The target is the DUF938 domain-containing protein from Gammaproteobacteria bacterium.

Target sequence: MIDLLGNNEDLSRVDAIVCINVAHIVAWTGVERLFSIAANILESRGVLYFYGPYRYPDRTLEPSNVAFDRWLKEHNPVSGIRDYAAVESLAESSGFTLGGDRSMPSNNRSIWWVRETPAQQNDR

Starting antibody Fv, heavy and light variable domains, each numbered sequentially along its chain: VH: QVQLTESGPGLVAPSQSLSITCTVSGFSLSSRKMHWVRQPPGKGLEWLVVIFGFGTKAYNSALKSRLSISKDNSKSQVFLKMNSLQTDDTAMYYCARLNKLDYWGQGTTLTVSS VL: DIELTQSPATLSVTPGDSVSLSCRASQSVSSFLHWYQQKSHESPRLLIKYASQSVSGIPSRFSGSGSGTDFTLSINSVETEDFGMYFCQQLFSSQSTFGGGTKLEIK

Here is the predicted structure of the unmutated complex.
């Protein structure tokens, strides 16, 4: 299992982070750390881009993704295809808003999260 | 500033349908999810449904066959529909934006009575 | 669906007492558990977010603890304005749920 953002605490600020096939491989705590690191190194309105499969409450998971989810969990019980709702909740708590969600080949998604500006972070 | 306002029919006969509108201001419906929650008189809060920013929906399992949610991002409106109303659907109905800070409407009362 | 079980159902206390309210989830909700207060004829109001984080404008006598499946709301030195209903809610899964509530009433 590879942590793309490993020990990156001294990185300069960037405009985008691209995560391809990470969220379903790492443990959930790794997904949490990914959002925490992204919040620290992305500029305001910077983009955290996720590519991979996701589970949605109003759609049946595709047979290929059902098989893939089983395979992941057999290799590592803490891995698996993530529920979109849990990822969105984590994104919101981490200071991100949804920028977009698009269908991709092979039953994958492109989802990007936009780092909130200081005004959005004080939304009250 | 964030504001939410429900409007609904008030009194409806059994077997008919509920249609309630939540009008929001101060944020974009395309970037935030919206919830409907109800509370029967003297009872607790019952979560009904959510619509996410890009339109994904999730429903209370016990009520799924009777509920639908939709929205119009350009009008800043969220719509709740519930079919086959019975007297035990009598409740206060709230729309809400929930997560790191909560925003609730004042609620709209639905009474289902002959 | 994730069930949230709140206990006790009713808690009768004298102002000045310190109390704890329990919320137990049927499966882990991480830290995505929130506490609300509801007074008669009002919309709910958020007290504690993400299990233990304070909310601006809420008195410091309210605090929360826990993670995973077991959560506690604590009120240190209850005041007369604190009587009412208290609900927990999970926002971890797509199908959110509320607990059944705890009524805090004067003894």
């Amino acid at each position: 299992m590879i942590d793309l953002l490993g020990n990156n605490e001294d990185l300069s600020r960037v405009d985008a982070i691209v995560c391809i096939n990470v969220a379903h491989i790492v443990a959930w705590t790794g997904v949490e750390r990914l959002f925490s690191i992204a919040a620290n190194i992305l500029e305001s309105r910077g983009v955290l881009y996720f590519y991979g499969p996701y589970r949605y409450p109003d759609r049946t998971l595709e047979p290929s993704n059902v098989a893939f989810d089983r395979w992941l969990k057999e290799h590592n019980p803490v891995s698996g295809i993530r529920d979109y709702a849990a990822v969105e909740s984590l994104a919101e708590s981490s200071g991100f808003t949804l920028g977009g969600d698009r269908s991709m080949p092979s039953n994958n998604r492109s989802i990007w999260w936009v780092r909130e500006t200081p005004a959005q972070q004080n939304d009250r | 500033q964030v504001q939410l306002t429900e409007s609904g029919p008030g009194l409806v006969a059994p077997s008919q349908s509920l249609s309630i509108t939540c009008t929001v201001s101060g944020f974009s419906l395309s970037s935030r999810k919206m919830h409907w929650v109800r509370q029967p008189p003297g009872k607790g809060l019952e979560w009904l449904v959510v619509i996410f920013g890009f339109g994904t929906k999730a429903y209370n399992s016990a009520l799924k066959s009777r509920l639908s949610i939709s929205k119009d991002n350009s009008k800043s409106q969220v719509f709740l529909k519930m079919n086959s109303l019975q007297t035990d659907d009598t409740a206060m109905y709230y729309c809400a934006r929930l997560n790191k800070l909560d925003y609730w409407g004042q609620g709209t009362t639905l009474t289902v009575s002959s | 669906d994730i069930e949230l079980t709140q206990s006790p159902a009713t808690l009768s206390v004298t102002p000045g007492d310190s109390v704890s309210l329990s919320c137990r989830a049927s499966q882990s909700v991480s830290s995505f558990l929130h506490w609300y207060q509801q007074k008669s004829h009002e919309s709910p109001r958020l007290l504690i977010k993400y299990a233990s984080q304070s909310v601006s404008g809420i008195p410091s006598r309210f605090s929360g603890s826990g993670s995973g499946t077991d959560f506690t709301l604590s009120i240190n030195s209850v005041e007369t304005e604190d009587f009412g209903m208290y609900f927990c809610q999970q926002l971890f899964s797509s199908q959110s749920t509320f607990g059944g509530g705890t009524k805090l009433e004067i003894k």

Nothing here was tested at the bench; the structures and every effect on binding are computed predictions.

## Variant 1: heavy Arg32 and Phe54

Two heavy-chain edits come together: Arg32 to Ser in CDR-H1 and Phe54 to Trp in CDR-H2. Arg32 sits loosely near target Glu92, Thr97, Glu116 and Asp123. Phe54 packs against target Leu98, Gly99 and Gly100.

When Arg32 to Ser and Phe54 to Trp are applied, contact with the target is predicted to weaken, and the starting design remains the best so far. Ser32 has no steady target contact, while Trp54 still packs on Leu98 and Gly100. Heavy Asn99 also loses its hydrogen bond to Glu92. One likely factor is the loss of arginine's positive charge near several target acids, though the pair can't be separated.

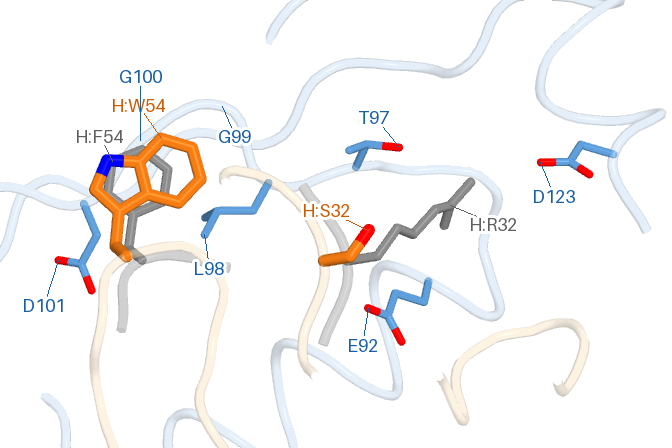
Close-up of heavy Phe54 to Trp and Arg32 to Ser, with old side chains gray, new ones orange and target residues, including Glu92, Leu98 and Asp123, blue. These views use one predicted model apiece and draw its polar contacts as dashes; the description keeps to bonds found in a majority of the models.

## Variant 2: light Ser30 and Tyr50

Both edits are in the light chain: Ser30 to Val in CDR-L1 and Tyr50 to Phe in CDR-L2. Ser30 hydrogen-bonds to target Glu32, and Tyr50 packs on target Ser93.

This pair is worth a look, because it is predicted to leave binding about where it was; the best design so far stays in place. Val30 can't replace the hydrogen bond and only grazes target Trp28 and Glu32. Phe50 keeps the packing on Ser93, as expected when the aromatic ring remains. The bond to Glu32 probably contributes little.

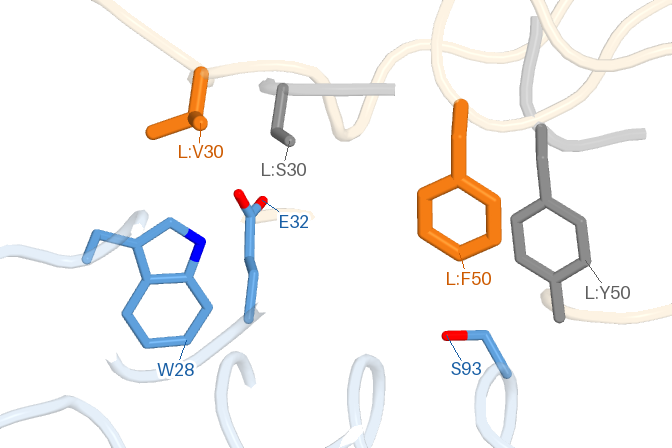
Close-up of light Tyr50 to Phe and Ser30 to Val beside target Trp28, Glu32 and Ser93.

## Variant 3: heavy Gly55 and Asp102, light Leu91

Three edits each bring in a tyrosine: heavy Gly55 to Tyr in CDR-H2, heavy Asp102 to Tyr in CDR-H3 and light Leu91 to Tyr in CDR-L3. Gly55 lies near target Asp58 and Asp102 near target Arg124, both loosely. Leu91 makes a hydrogen bond to target Ser89 through its backbone.

Bottom line on the three tyrosines: much poorer predicted binding, so none is kept. Tyr55 gains nothing firm, Tyr102 has no steady contact, and Tyr91 loses the backbone bond to Ser89. Heavy Thr56 also stops packing on target Tyr56. The added bulk may disturb the fit, but which tyrosine matters most is unresolved.

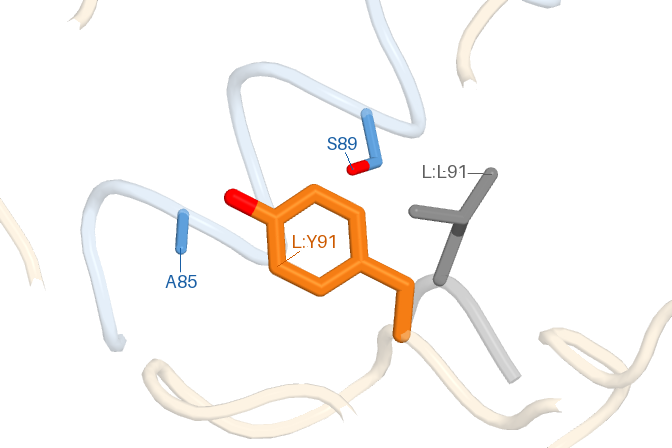
Close-up of light Leu91 to Tyr beside target Ala85 and Ser89.

## Variant 4: heavy Lys100 and light Phe92

Heavy Lys100 to Ser changes CDR-H3, and light Phe92 to Leu changes CDR-L3. Lys100 forms a salt bridge with target Glu116; Phe92 packs on target Ala86.

When Lys100 to Ser and Phe92 to Leu are applied, contact with the target is predicted to strengthen, and both are carried forward in a new best design. Ser100 makes a backbone hydrogen bond to Glu92, while Leu92 lies loosely by Ala86 and Ser89. Around them, heavy Leu98 now packs on Glu92 and heavy Asn99 bonds to Ser89 instead of Glu92. Two salt bridges disappear, Lys33 with Glu92 and Arg97 with Asp123, so the gain can't come from counting charge pairs. A smaller residue at 100 may let the loop sit closer.

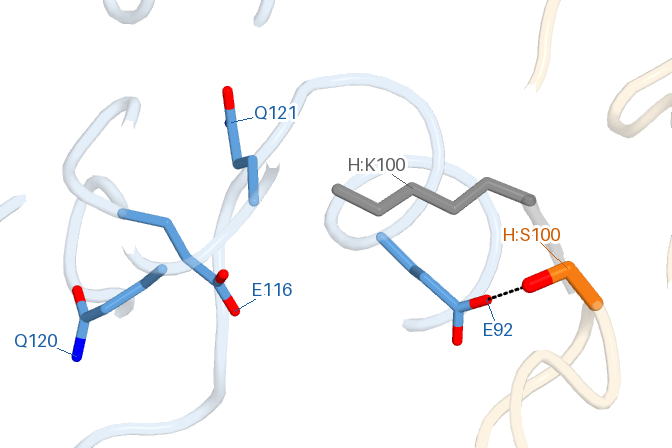
Close-up of heavy Lys100 to Ser beside target Glu92, Glu116, Gln120 and Gln121.

## Variant 5: heavy Ser31 and Arg97, light Ser94

The edits are heavy Ser31 to Trp in CDR-H1, heavy Arg97 to Glu in CDR-H3 and light Ser94 to Leu in CDR-L3. Ser31 lies loosely near target Thr97 and Leu98. Arg97 is close to target Arg124, a like charge, and Ser94 packs on target Pro57.

This trio is worth a look, because it is predicted to impair binding severely; the best design so far is unchanged. The model can't place the altered binder on the target with confidence, so there are no new contacts to read and no sound way to assign blame.

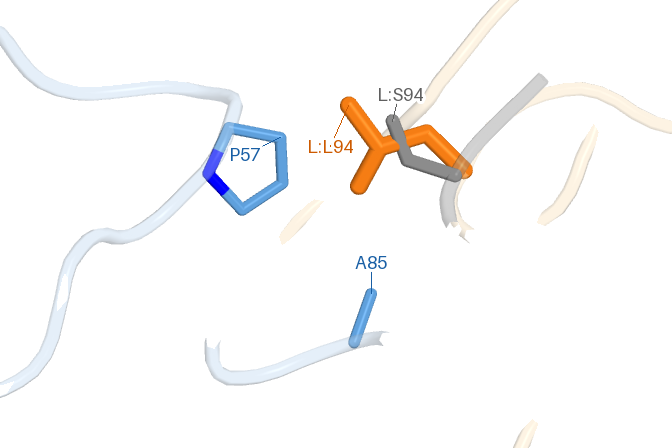
Close-up of light Ser94 to Leu beside target Pro57 and Ala85.

## Variant 6: heavy Ser31 and Asp102, light Tyr50

Here heavy Ser31 becomes Asn, heavy Asp102 becomes Leu and light Tyr50 becomes Gln. Ser31 lies loosely near target Thr97 and Leu98. Asp102 now forms a salt bridge with target Arg124, and Tyr50 hydrogen-bonds to Glu92 while packing on Glu92 and Ser93.

Bottom line on the trio: far poorer predicted binding, and none is kept. Asn31 sits much as serine did. Leu102 has no charge to pair with Arg124, and Gln50 swaps the ring's packing for a hydrogen bond to Ser93. Heavy Lys33 regains its salt bridge with Glu92, which evidently doesn't compensate. Losing the acid, the aromatic ring or both may explain the drop.

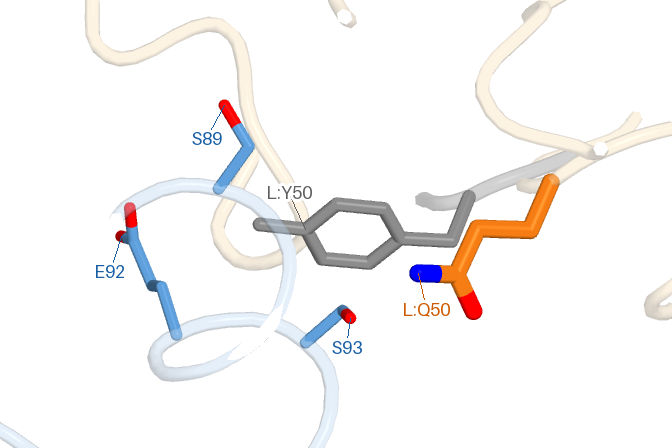
Close-up of light Tyr50 to Gln beside target Ser89, Glu92 and Ser93.

## Variant 7: heavy Thr56 and light Ser56

Heavy Thr56 to Tyr, in CDR-H2, is paired with light Ser56 to Tyr, in CDR-L2. Heavy Thr56 packs on target Tyr56 and Pro57 and hydrogen-bonds to Asp58. Light Ser56 is only loosely near target Asn122 and Arg124.

When the two tyrosines are applied, contact with the target is predicted to weaken, so the best design so far holds. Heavy Tyr56 packs on target Tyr56, Asp58 and Arg59 but loses the bond to Asp58. Light Tyr56 merely skims Asn122, and light Leu91 loses its backbone bond to Ser89. The larger heavy side chain may trade a good polar contact for less useful surface.

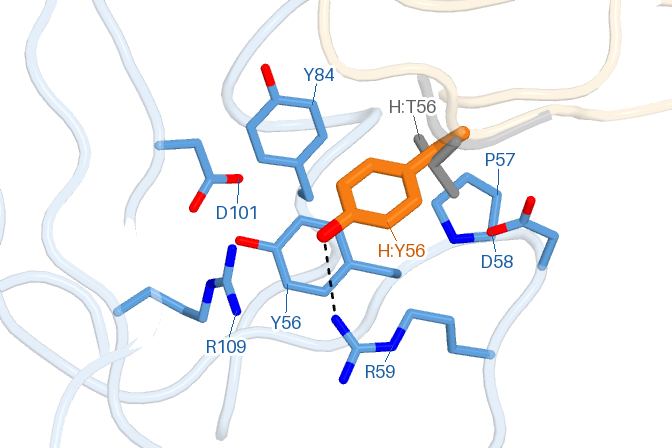
Close-up of heavy Thr56 to Tyr beside target Tyr56, Pro57, Asp58 and Arg59.

## Variant 8: heavy Phe52 and Arg97

Heavy Phe52 to Ile, in CDR-H2, comes with heavy Arg97 to Glu, in CDR-H3. Phe52 packs on target Tyr84, Ala85 and Glu88. Arg97 remains close to the like charge of target Arg124.

This pair is worth a look, because it is predicted to impair binding greatly; neither edit is kept. Ile52 reaches only Tyr84, and Glu97 has no steady contact. Lys33 and Asn99 both gain contacts with Glu92, yet the prediction still falls. The flat ring at 52 probably covers more of the helix than a branched aliphatic chain, although the change at 97 may share the cost.

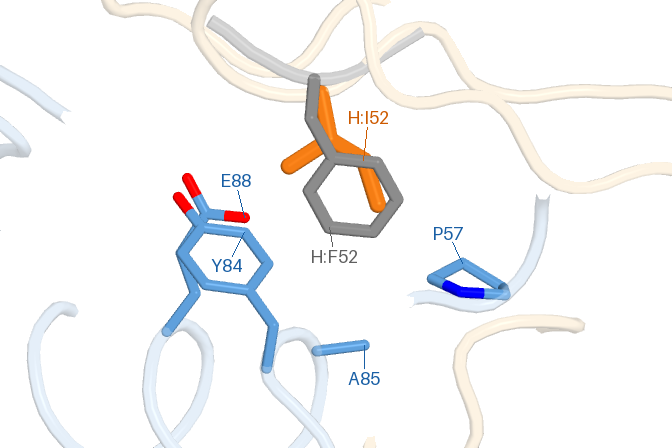
Close-up of heavy Phe52 to Ile beside target Pro57, Tyr84, Ala85 and Glu88.

## Variant 9: heavy Phe52 and Leu98

Heavy Phe52 changes again, this time to Tyr, together with heavy Leu98 to Ser in CDR-H3. Phe52 packs on target Tyr84, Ala85 and Glu88, and Leu98 packs on Glu92.

Bottom line on Phe52 to Tyr and Leu98 to Ser: improved predicted binding, and both join the best design. Tyr52 keeps all three packing partners. Ser98 hydrogen-bonds to Glu92, and Lys33 regains a salt bridge there, while Ser100 and light Tyr50 let go of the same residue. Polar Ser98 plausibly suits acidic Glu92 better than leucine does, but the two edits aren't separated.

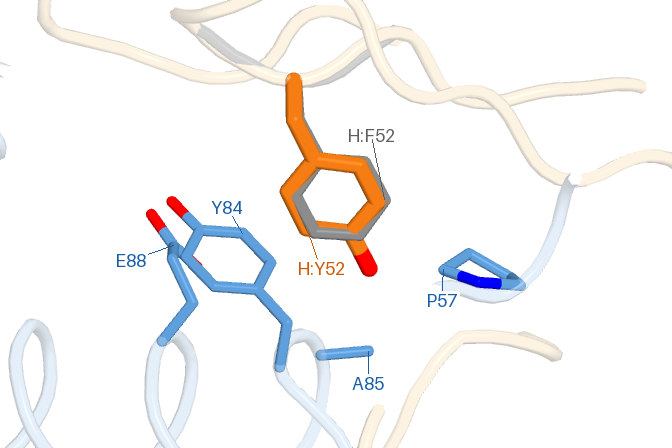
Close-up of heavy Phe52 to Tyr beside target Pro57, Tyr84, Ala85 and Glu88.

## Variant 10: heavy Ser31 and Tyr52

Heavy Ser31 to Ile, in CDR-H1, accompanies heavy Tyr52 back to Phe. Ser31 is loosely near target Thr97 and Leu98; Tyr52 packs on Tyr84, Ala85 and Glu88.

When Ser31 to Ile and Tyr52 to Phe are applied, contact with the target is predicted to weaken, and Tyr52 stays. Ile31 packs on Leu98, and Phe52 keeps the same three neighbors. Lys33, however, loses its salt bridge with Glu92, and light Leu92 loses a backbone bond to Ser89. Losing tyrosine's hydroxyl may matter, but the packing at 52 doesn't show why.

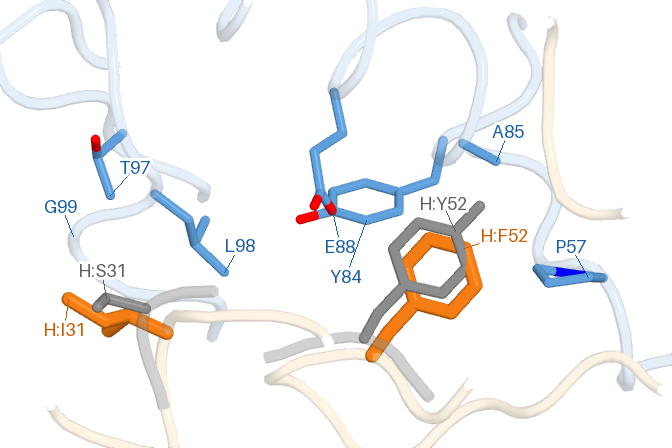
Close-up of heavy Tyr52 to Phe and Ser31 to Ile beside target Tyr84, Ala85, Glu88 and Leu98.

## Variant 11: heavy Lys33 and Phe54, light Phe32

Three edits arrive together: heavy Lys33 to Asn, heavy Phe54 to Asn and light Phe32 to Ile. Lys33 forms salt bridges with target Glu88 and Glu92 and packs on Glu88. Phe54 packs on Asp101, and light Phe32 packs on Ser89, Leu90 and Ser93.

This trio is worth a look, because it is predicted to improve binding; all three edits go into the best design. Asn33 hydrogen-bonds to Glu88. Asn54 bonds to Asp101 and packs on Tyr84, Leu98 and Asp101, while Ile32 only brushes Ser89. A polar amide probably suits Asp101 better than a greasy ring, though no edit can claim the gain alone.

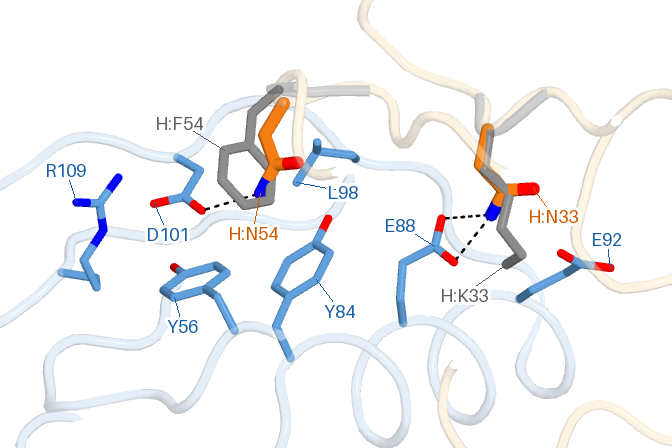
Close-up of heavy Phe54 to Asn and Lys33 to Asn beside target Tyr84, Glu88, Leu98 and Asp101.

## Variant 12: heavy Ser98 and Asn99

Two neighbors in CDR-H3 change: heavy Ser98 to Asp and Asn99 to Arg. Ser98 lies loosely by target Glu92. Asn99 hydrogen-bonds to Glu88 and Ser89, and its backbone bonds to Glu92.

Bottom line on the pair: far poorer predicted binding, so Ser98 and Asn99 remain. Arg99 gains a salt bridge with Glu88 and keeps the backbone bond, but Asp98 places a negative charge close to Glu92. Light Tyr50 also loses its contacts with Ser89. Repulsion at 98 is a plausible cause; the larger Arg99 could contribute too.

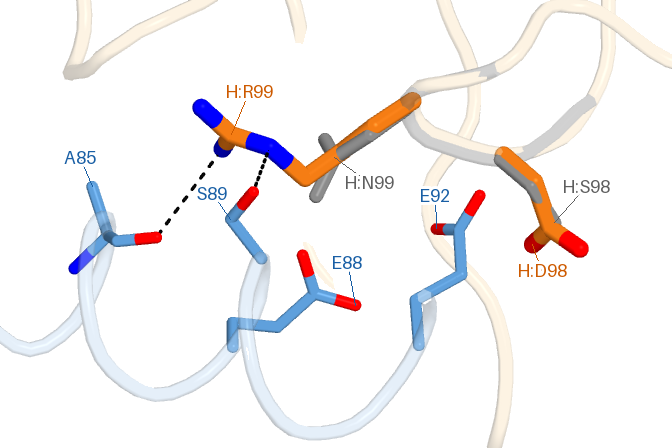
Close-up of heavy Asn99 to Arg and Ser98 to Asp beside target Ala85, Glu88, Ser89 and Glu92.

## Variant 13: heavy Ser100 and light Leu91

Heavy Ser100 to Ala is tried with light Leu91 to Ala. Ser100 bonds to target Glu92 through both backbone and side chain, and Leu91 only grazes Ser89.

When both alanines are applied, contact with the target is predicted to persist about unchanged, and the best design so far stands. Ala100 keeps the backbone bond without the side-chain one, and Ala91 still grazes Ser89. The backbone contact at 100 may be the part that counts.

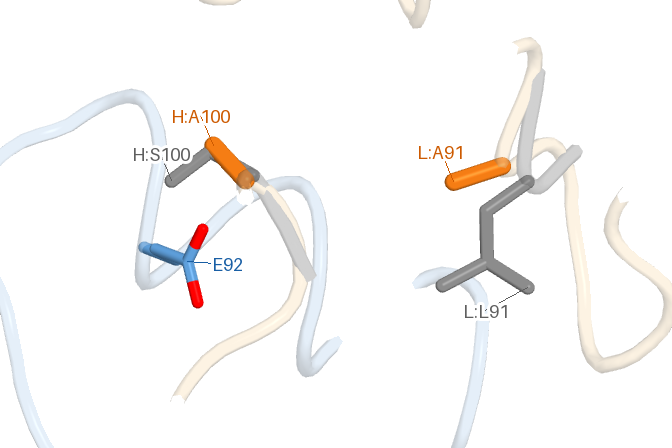
Close-up of heavy Ser100 to Ala and light Leu91 to Ala, with target Glu92 drawn.

## Variant 14: heavy Arg32 and Lys57

Heavy Arg32 to Ser returns, now with heavy Lys57 to Ser in CDR-H2. Arg32 forms a salt bridge with target Glu116, and Lys57 makes a backbone hydrogen bond to Asp58.

This pair is worth a look, because it is predicted to impair binding; neither edit is kept. Ser57 preserves the backbone bond, whereas Ser32 has no steady contact. Heavy Ser31 also loses its backbone pairing with Leu98. The missing charge pair with Glu116 is the likelier reason, though Lys57 isn't cleared.

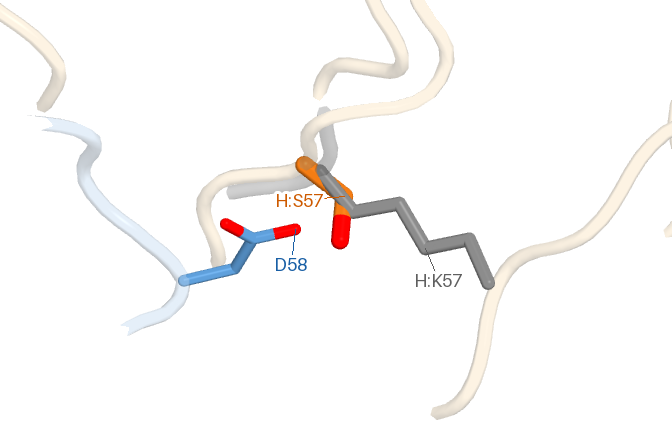
Close-up of heavy Lys57 to Ser beside target Asp58.

## Variant 15: heavy Tyr52, light Ile32 and Ser93

The edits are heavy Tyr52 to Leu, light Ile32 to Leu and light Ser93 to Thr. Tyr52 packs on target Tyr84, Ala85 and Glu88; Ile32 and Ser93 lie loosely near Ser89 and Ala85, respectively.

Bottom line on the trio: poorer predicted binding, and the best design so far is kept. Leu52 reaches only Tyr84. Light Leu32 packs on Ser89, and Thr93 stays at the edge. Losing the broad aromatic surface at 52 is a reasonable explanation, but the light-chain edits aren't ruled out.

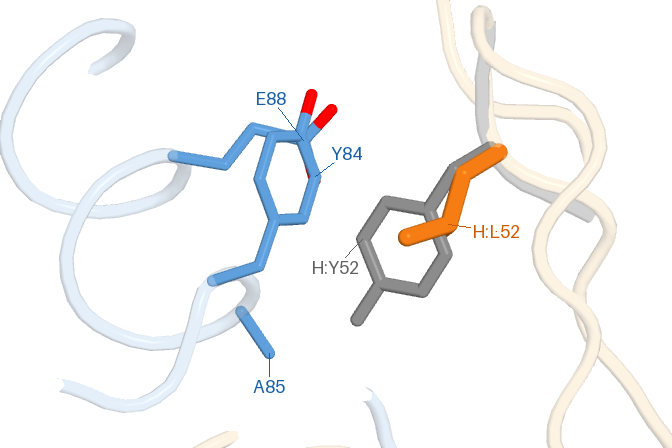
Close-up of heavy Tyr52 to Leu beside target Tyr84, Ala85 and Glu88.

## Variant 16: heavy Asn99 and light Ser56

Heavy Asn99 to Glu is paired with light Ser56 to Ile. Asn99 hydrogen-bonds to target Glu88 and Ser89, with a backbone bond to Glu92. Light Ser56 has no steady contact.

When Asn99 to Glu and Ser56 to Ile are applied, contact with the target is predicted to hold about level, so neither is adopted. Glu99 keeps the bonds to Ser89 and Glu92 despite lying near Glu92's like charge, and Ile56 packs on Asn122. Light Tyr50 loses contacts while heavy Tyr103 gains some with Asp123 and Arg124, so gains and losses may offset.

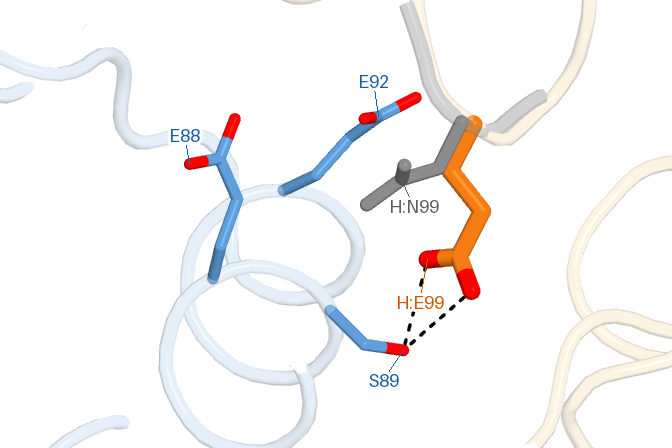
Close-up of heavy Asn99 to Glu beside target Glu88, Ser89 and Glu92.

## The best design overall

The best design is variant 11, which also carries the edits from variants 4 and 9. It is predicted to bind far better than the start, with a confidently modelled interface.

Final heavy and light sequences: VH: QVQLTESGPGLVAPSQSLSITCTVSGFSLSSRNMHWVRQPPGKGLEWLVVIYGNGTKAYNSALKSRLSISKDNSKSQVFLKMNSLQTDDTAMYYCARSNSLDYWGQGTTLTVSS VL: DIELTQSPATLSVTPGDSVSLSCRASQSVSSILHWYQQKSHESPRLLIKYASQSVSGIPSRFSGSGSGTDFTLSINSVETEDFGMYFCQQLLSSQSTFGGGTKLEIK

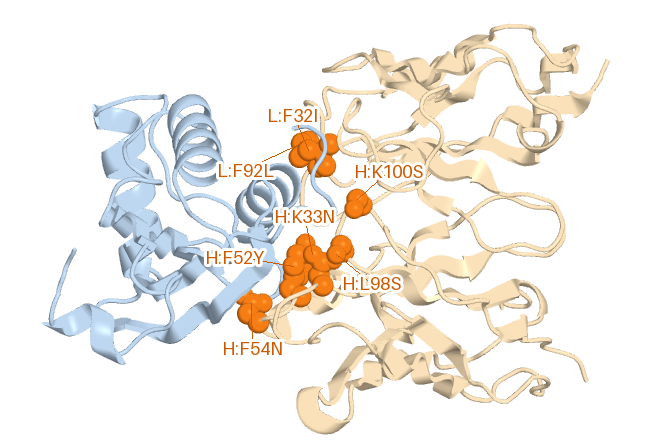
The whole final complex, with the target pale blue, the binder pale orange and the side chains that differ from the start shown as orange spheres.

## What this target wants from a binder

The predictions favor a broad aromatic side chain at heavy 52, against target Tyr84, Ala85 and Glu88. Tyrosine sits in the best design; isoleucine and leucine touch less and appear only in poorer variants. At heavy 54, asparagine suits Asp101, while tryptophan appears in a poorer pair.

The acidic patch favors positive or polar partners. Arg32 can pair with Glu116, and both variants that remove it do worse, each with another edit present. Asn33 serves Glu88 in the best design, even without lysine's charge. In CDR-H3, small polar residues at 98 to 100 work well around Glu88, Ser89 and Glu92. Alanine at 100 and glutamate at 99 appear tolerated, but aspartate at 98 with arginine at 99 is best avoided.

Heavy Thr56 does better than tyrosine in the one pair tried, and heavy 57 contacts Asp58 through its backbone. On the light chain, Tyr50 is worth keeping: phenylalanine is tolerated in the starting design, while glutamine comes with a large loss. Ser94 packs on Pro57. Light 91 seems to accept alanine, but tyrosine there belongs to a much poorer set. The predictions also advise caution with glutamate at heavy 97 and with replacing Asp102, since both recur in far poorer variants, always alongside other edits.